An arginine on a strand of the target sits where several kinds of chemistry meet: the starting binder offers it a salt bridge, a hydrogen bond and an aromatic ring to lie against. The target is TusD, a sulfurtransferase complex subunit from Gammaproteobacteria, and the binder is a 94-residue miniprotein. All the structures and binding effects described here are computed, not measured.

Target sequence: MKVLVIVNHAPWGGTLGLTALRLSRAMAADGLQLAAVFFREEGVYQCQPGRTSDAGTPDLATAWGELARECGVPLLLCSSASQRRLPSPPANDFREAGLAEVFELMEGCDRVVSF

Starting binder sequence: GPIFFGPIGIFSKKDDPSFLRFLAKAFKNISLEIIAESEKENPDDEEKLKKLKELKEKSENYDEDEIESQSDFEKFYKDVVEQIDKFILENYFN

Computed backbone of the complex, before any changes:
């Protein structure tokens, strides 16, 4: 089973980013194949270290990077959202991807889960 | 086409409750881990610990194998997962 995870929400103002991370870790630990985690809209802010709005929550950018390195999961930023919202291209475990690449990933997946 | 459960969207090529049951099991385990972490951080607040115990029992007692439909999963998410997340954010991570 191959799964694409989409994250639309920022690392602040709610729990959905943290929930998406924890679910992605659970999927990887259970042996499901994560094709990628794709960040769009305000979700592109997940790539920025130190962007947590809530006390006690982990640094989500660091945690996503750990997942990517430990489990071989690509972390993809929507190119247009990244260019519009972020001051510079990502310099860490995240990379930009266009819609054509993402549509090809989705066609190869049995499931898509979005947050 | 895509299927949405509150803020969470699920697209599946086949109608198959097995994936919904997997998601529910994963959310159930995640919620129990969050509760255990929260209990350790605030061991002296008797009222909060009582509420955490109620939420824990509700999650532990949920049988994900009874999920057969999108609406079953939506009810699980609303009644179990969402309640835990809201309580934890309001009381343990401020």
């Amino acid at each position: 089973m191959k799964v694409l995870v989409i994250v639309n929400h920022a690392p602040w103002g709610g729990t959905l980013g943290l929930t998406a991370l924890r679910l992605s870790r659970a999927m990887a630990a259970d042996g499901l194949q994560l094709a990628a985690v794709f960040f769009r809209e305000e979700g592109v802010y997940q790539c920025q270290p130190g962007r947590t709005s809530d006390a006690g929550t982990p640094d989500l950018a660091t945690a996503w990077g750990e997942l990517a390195r430990e489990c071989g999961v690509p972390l993809l930023l929507c190119s247009s959202a990244s260019q519009r919202r972020l001051p510079s291209p990502p310099a860490n475990d995240f990379r930009e991807a266009g819609l054509a690449e993402v549509f090809e990933l989705m066609e190869g997946c049995d499931r898509v889960v979005s947050f | 086409g895509p299927i949405f459960f509150g803020p969470i969207g699920i697209f599946s090529k086949k109608d198959d409750p097995s994936f919904l049951r997997f998601l529910a099991k994963a959310f159930k385990n995640i919620s129990l881990e969050i509760i255990a972490e929260s209990e350790k951080e605030n061991p002296d607040d008797e009222e909060k610990l009582k509420k955490l115990k109620e939420l824990k029992e509700k999650s532990e007692n949920y049988d994900e194998d009874e999920i057969e439909s999108q609406s079953d999963f939506e009810k699980f998410y609303k009644d179990v997962v969402e309640q835990i997340d809201k309580f934890i954010l309001e009381n343990y991570f401020n």

That arginine is the target's Arg111, met by the binder's Asp16, Ser12 and Phe19. Beside it, a binder strand pairs with the target's Val112 and Ser114, while the binder's first helix lies along the target helix bearing Thr19, Arg22 and Leu23. In each trial a script mutates the incumbent, the best design so far. Mutations are always in the binder.

## Trial 1: Lys13 and Leu89

What do Lys13→Leu and Leu89→Thr do to binding? They are predicted to impair it, so the starting design stays.

In the incumbent, Lys13 sits in a loop and hydrogen-bonds to the target backbone at Glu107 and Cys109, while its own backbone pairs with the target's Asp110. Leu89, in the third helix, rests against target Thr15. The mutant cannot be placed reliably. Leucine has no side-chain donor and threonine offers less nonpolar surface, so either mutation could be responsible.

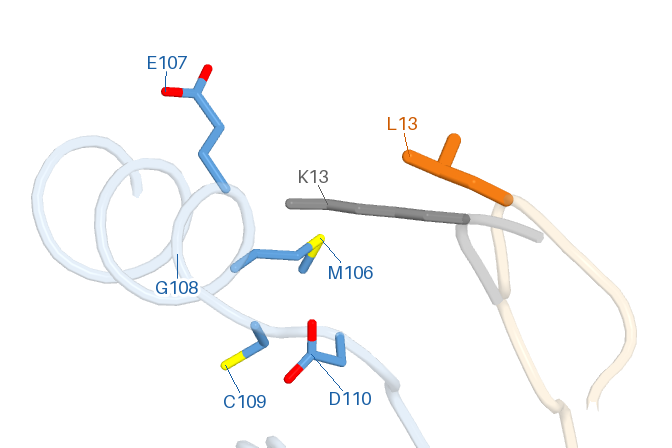
Lys13→Leu beside target Glu107, Cys109 and Asp110, with the old side chain gray, the new one orange and target residues blue. Here and below, any dashes link polar atoms that lie close in one sampled model; the text goes by what most predictions agree on, which may be fewer bonds.

## Trial 2: Ile10 and Glu37

How is binding affected by Ile10→Val with Glu37→Leu? Negatively, in the prediction, and neither is kept.

The binder's Ile10 only grazes target Val112 and Val113, whereas Glu37, in the first helix, forms a salt bridge with target Arg22. Leucine cannot supply that negative charge, which makes it the likelier culprit. Without a dependable structure or a separate test, though, the shorter strand residue cannot be cleared.

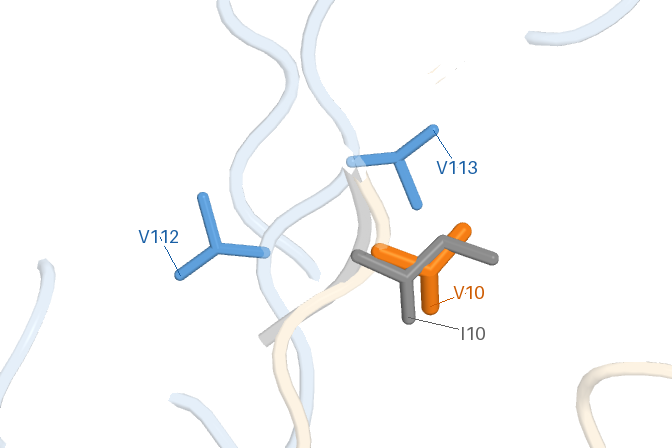
Ile10→Val near target Val112 and Val113.

## Trial 3: Phe19 and Phe22

Would you expect Phe19→Ile and Phe22→Lys to loosen the binder's hold? Yes, the modelled hold loosens greatly, and the incumbent stands.

Both rings project from the first helix. Phe19 lies against target Met1, Arg111 and Val113, and Phe22 against target Met27, Asp30 and Leu32. The mutant's position is uncertain, but a shorter, branched isoleucine and a charged lysine would plausibly cover this largely nonpolar surface poorly.

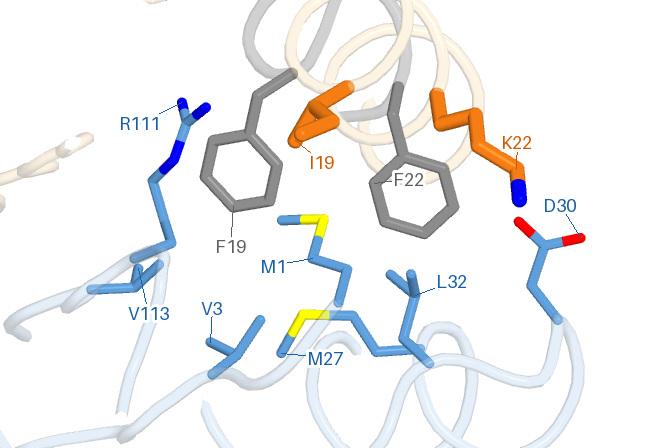
Phe19→Ile and Phe22→Lys among target Met1, Met27, Asp30, Leu32, Arg111 and Val113.

## Trial 4: Phe93

Which direction does affinity move with Phe93→Ile? Nowhere much: predicted affinity stays about level, and the mutation is not adopted.

Phe93, in the binder's tail, touches target Gly56, and isoleucine touches target Asp54 instead. Trading one peripheral contact for another seems to cost little, suggesting that this position does not need a ring.

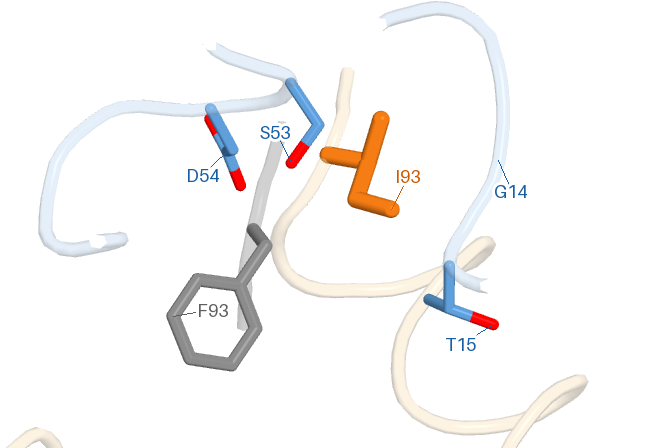
Phe93→Ile near target Gly14, Thr15, Ser53 and Asp54, with the old binder laid onto the new pose.

## Trial 5: Phe19 and Phe22 again

What's the verdict on Phe19→Leu with Phe22→Tyr? Unfavorable: computed binding is weaker, so both are dropped.

These substitutions look conservative, yet no trustworthy arrangement of the complex emerges. Leucine stays nonpolar but lacks the flat face that Phe19 presents to target Met1 and Arg111. Tyrosine keeps the ring but brings a hydroxyl toward target Met27, Asp30 and Leu32. The loss is milder than with isoleucine and lysine, perhaps because more of the original chemistry survives.

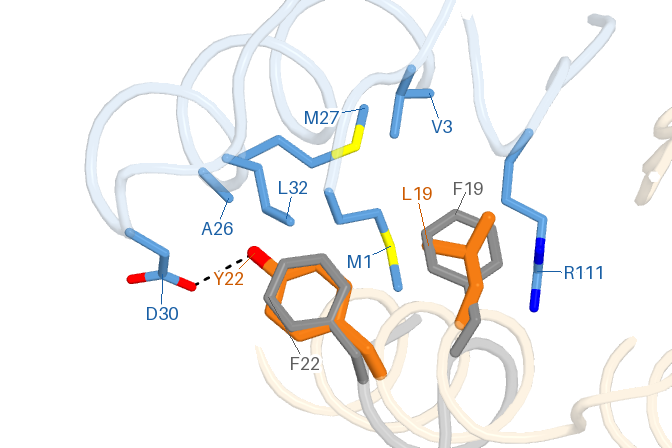
Phe19→Leu and Phe22→Tyr near target Met1, Met27, Asp30, Leu32 and Arg111.

## Trial 6: Phe19 alone

Consider Phe19→Met. Does it raise, lower or preserve binding? It lowers predicted binding sharply, and Phe19 stays.

Here position 19 is isolated, and changing it is enough to leave the binder without a convincing placement. Methionine is hydrophobic and fairly large, but flexible. The patch formed by target Met1, Arg111 and Val113 therefore appears to favor a rigid, flat ring over hydrophobicity alone.

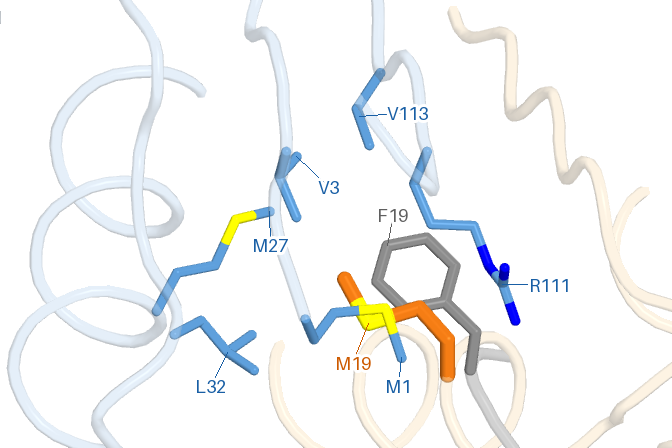
Phe19→Met among target Met1, Val3, Arg111 and Val113.

## Trial 7: Lys13 and Tyr77

What do Lys13→Arg and Tyr77→Lys do to binding? They severely impair it in the model, and both are discarded.

Arginine keeps the charge of Lys13, but its broad tip may fit the target backbone at Glu107 and Cys109 less well. Tyr77, in the third helix, only brushes target Leu16, so lysine there might instead disturb the binder's own packing. No reliable complex is available to distinguish these explanations.

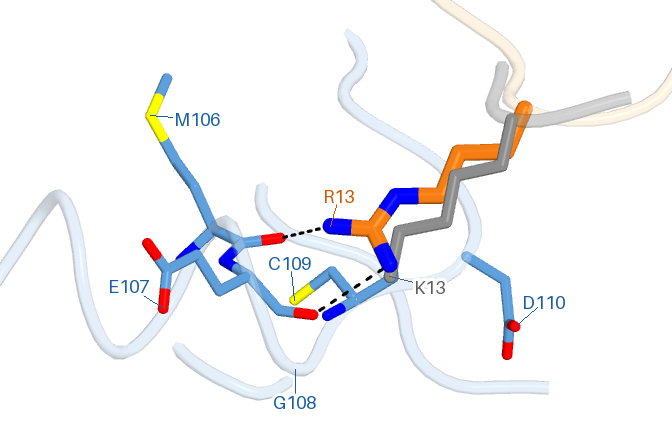
Lys13→Arg beside target Glu107, Cys109 and Asp110.

## Trial 8: Lys13 alone

How is binding affected by Lys13→Ile? Negatively, by prediction, so the lysine remains.

The mutant's placement is again unresolved, but isoleucine's side chain cannot hydrogen-bond to target Glu107 or Cys109. Leucine and arginine also appear in losing designs, although with other mutations. All this is consistent with a preference for lysine's slender chain and compact amino group.

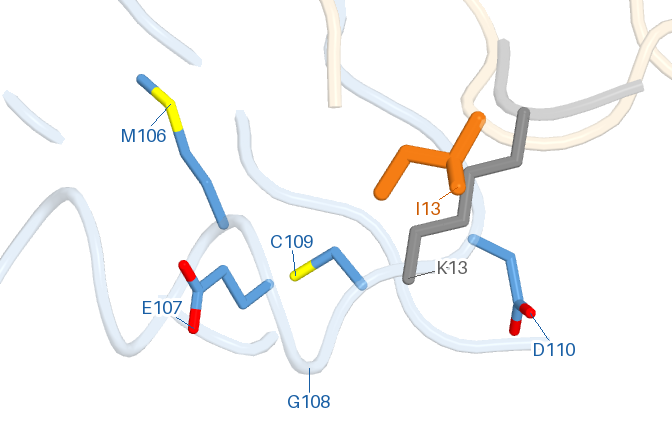
Lys13→Ile beside the target stretch from Met106 to Asp110.

## Trial 9: Gly9 and Phe19

Would you expect Gly9→Gln and Phe19→Glu to loosen the hold? Yes, the predicted hold becomes far weaker, and neither is retained.

Gly9, in the binder's strand, hydrogen-bonds through its backbone to target Ser114, and glutamine adds bulk there. Glutamate at position 19 might seem a good partner for target Arg111, but it would also put a charge beside the target's nonpolar Met1 and Val113. The model settles on no clear complex. Losing the ring probably matters, given Phe19→Met, but both mutations may contribute.

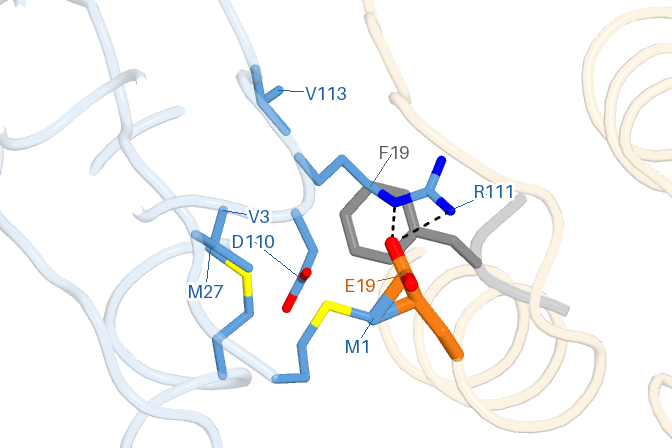
Phe19→Glu near target Met1, Val3, Arg111 and Val113.

## Trial 10: Phe11 and Phe27

Which direction does affinity move with Phe11→Leu and Phe27→Lys? Downward, as computed, leaving the starting design in place.

Phe11 pairs its backbone with target Val112 and also leans on that residue. Phe27, in the first helix, covers target Thr19 and Leu23. The mutant's contacts cannot be read with confidence, but burying lysine would probably be costly, and leucine may cover the valine less well.

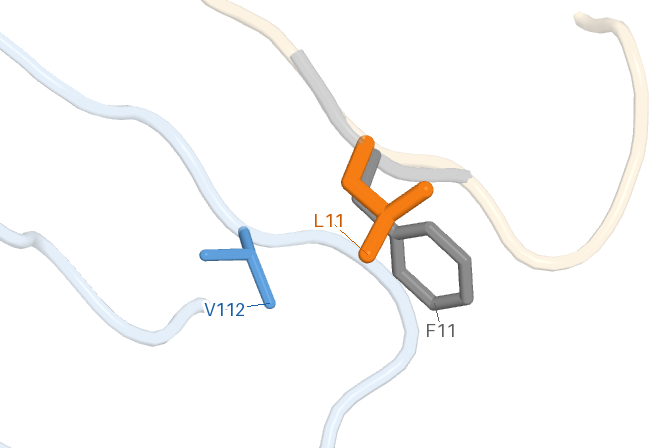
Phe11→Leu beside target Val112.

## Trial 11: Ile34

What's the verdict on Ile34→Leu? Very favorable: predicted binding is much stronger, and this design becomes the incumbent.

Ile34, in the first helix, rests on target Arg22, whereas leucine contacts target Thr15. New packing appears elsewhere too: binder Ile30 meets target Thr19, binder Phe22 meets target Ala26, and binder Lys13 meets target Cys109. Leucine branches farther from the backbone and generally suits helices better, so this change of shape may let the whole helix seat more closely.

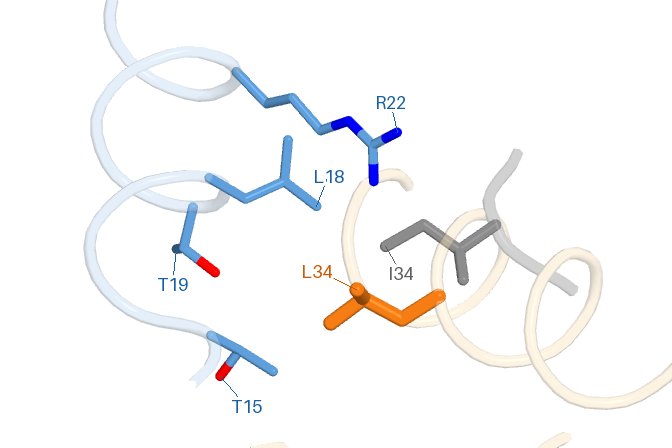
Ile34→Leu among target Thr15, Leu18, Thr19 and Arg22.

## Trial 12: Tyr77

Consider Tyr77→Phe. Does it raise, lower or preserve binding? It raises modelled binding and is carried forward with Leu34.

Neither ring makes lasting contact with the target. Elsewhere, binder Lys13 gains packing against target Asp110, while binder Phe19 loses touch with target Val113. These contacts do not explain the gain. Removing the hydroxyl might help the third helix pack within the binder.

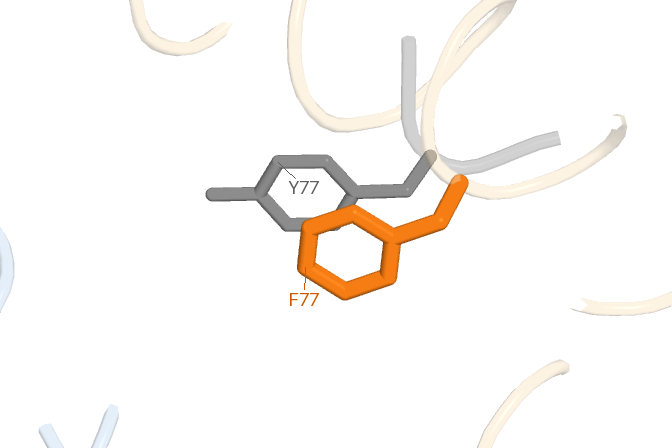
Tyr77→Phe, with no target residue close enough to be drawn.

## Trial 13: Phe27

What does Phe27→Trp do to binding? It is predicted to impair it greatly, so Phe27 stays.

In the incumbent, Phe27 touches target Thr19, Leu23 and Phe115. Tryptophan keeps these and adds target Leu16. Binder Phe19 also regains target Val113, and binder Asp85 hydrogen-bonds to target Thr15. However, the binder's Pro7 and Lys13 lose their packing on target Leu16 and Asp110, respectively, and its Gly9 loses a hydrogen bond to target Ser114. The larger ring may act as a wedge, gaining contacts while straining the overall fit.

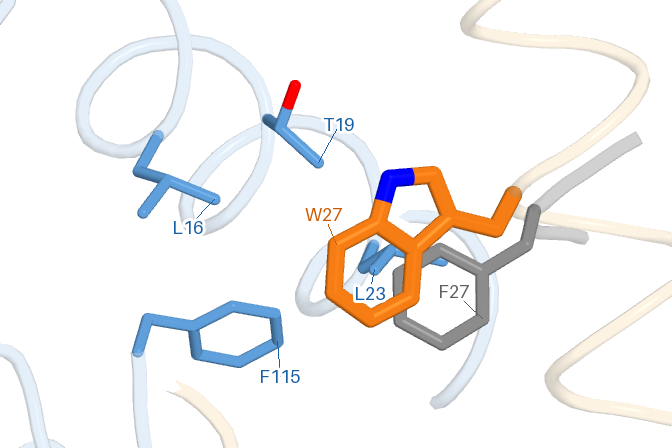
Phe27→Trp among target Leu16, Thr19, Leu23 and Phe115.

## Trial 14: Phe11 alone

How is binding affected by Phe11→Leu on its own? Negatively, according to the model, and the incumbent holds.

Leucine preserves both the backbone hydrogen bond and the packing with target Val112, so no lost contact accounts for the result. The broader ring may simply cover the valine better or steady the binder's strand.

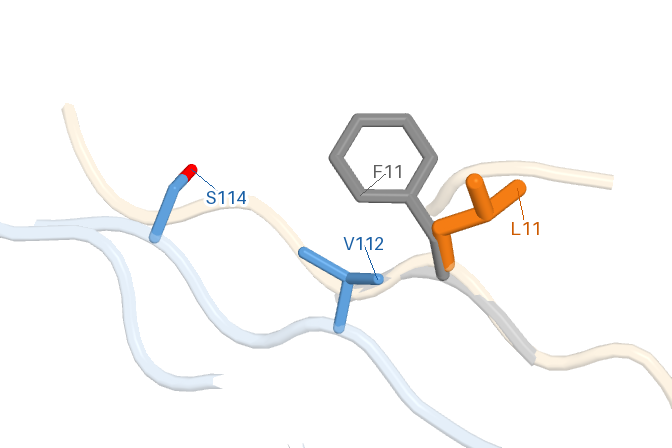
Phe11→Leu near target Val112 and Ser114.

## Trial 15: Gly9 alone

Would you expect Gly9→Gln by itself to loosen the hold? Yes, the computed hold loosens, and glycine is kept.

Glutamine maintains the backbone-to-backbone pairing with target Ser114 but loses the additional hydrogen bond that glycine's backbone makes to that serine. Binder Phe93 also loses contact with target Gly14. A side chain here may crowd the paired strands or restrict the backbone's shape.

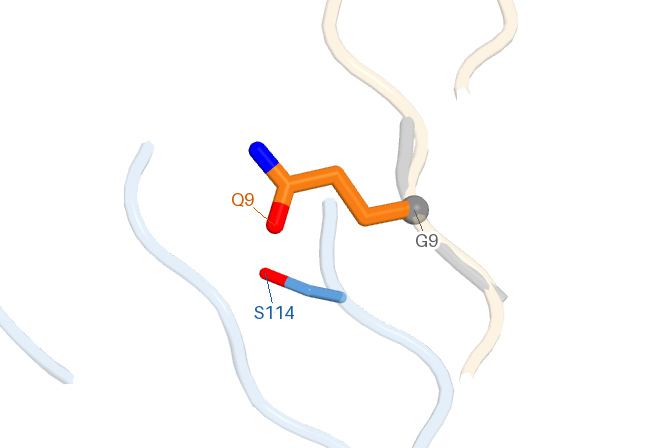
Gly9→Gln beside target Ser114.

## Trial 16: Ser18 and Leu34

Which direction does affinity move with Ser18→Ala and Leu34→His? Upward, in the prediction, and both enter the incumbent.

Like leucine, His34 lies against target Thr15, but it also reaches target Leu18 and hydrogen-bonds to target Thr19 and Arg22. A ring with polar nitrogens seems well suited to this mixed surface. Position 18 has no stable target contact before or after, though alanine may stabilize the first helix.

Elsewhere, binder Phe4 gains target Ile6, and binder Phe19 and Leu23 gain target Val113. Binder Pro7 and Ile8 leave target Leu16, and binder Gly9 loses its additional bond to target Ser114. Histidine offers the more visible explanation, but neither mutation is tested alone.

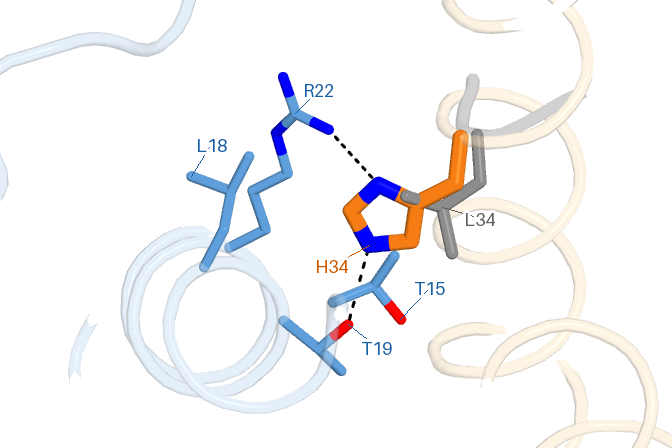
Leu34→His among target Thr15, Leu18, Thr19 and Arg22.

## Trial 17: Gly9 and Lys53

What's the verdict on Gly9→Glu with Lys53→Glu? Unfavorable: binding is expected to weaken, so neither is kept.

Glu9 retains the backbone pairing with target Ser114, and position 53, in the second helix, makes no consistent target contact either way. Binder Pro7 and Ile8 return to target Leu16, and binder Ile10 meets target Val113. Meanwhile binder Phe4 leaves target Ile6, and binder Phe19 leaves target Val3 and Val113. As with glutamine, a side chain at position 9 may shift the strand, although the charge reversal at 53 could also contribute.

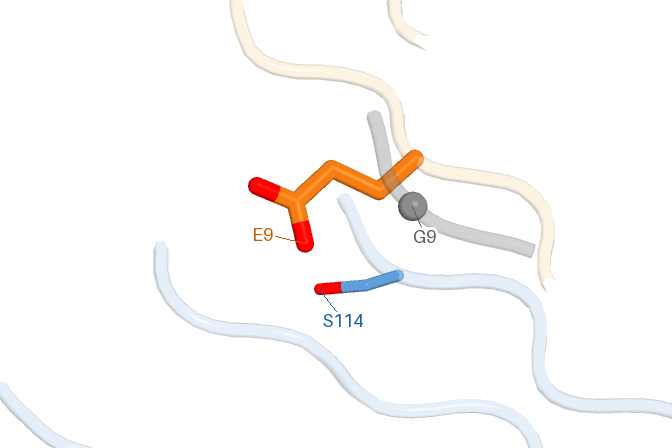
Gly9→Glu beside target Ser114.

## The resulting design

The best design overall comes from trial 16. It differs from the start by Ser18→Ala, Ile34→His and Tyr77→Phe, has a confidently modelled interface, and is predicted to bind far better.

Its sequence: GPIFFGPIGIFSKKDDPAFLRFLAKAFKNISLEHIAESEKENPDDEEKLKKLKELKEKSENYDEDEIESQSDFEKFFKDVVEQIDKFILENYFN

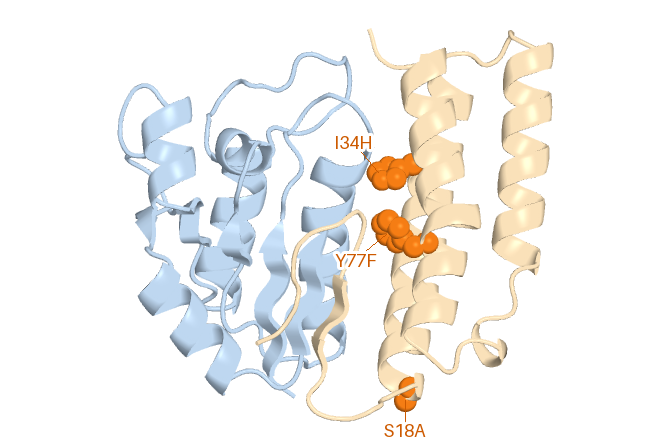
The whole final complex, with the target pale blue, the binder pale orange and the side chains that differ from the start as orange spheres.

## What TusD wants from a binder

The predictions favor a binder strand paired with target Val112 and Ser114, with glycine at binder position 9 and phenylalanine at 11. Just beyond, the binder's Ser12 and Asp16 engage target Arg111, and its Lys13 reaches the target backbone at Glu107.

Along the binder's first helix, they favor phenylalanine at 19 and 27, and probably at 22, which is only changed together with 19. At 34, leucine does much better than isoleucine, and the best design uses histidine, which both packs and hydrogen-bonds. Binder Glu33 and Glu37 supply negative charge for target Arg22. Away from the interface, phenylalanine is preferred to tyrosine at 77.

The same predictions argue against adding a long side chain at 9, replacing Lys13, exchanging the interface rings for aliphatic or charged groups, or enlarging Phe27 to tryptophan. Less certainly, they also argue against removing the charge at 37.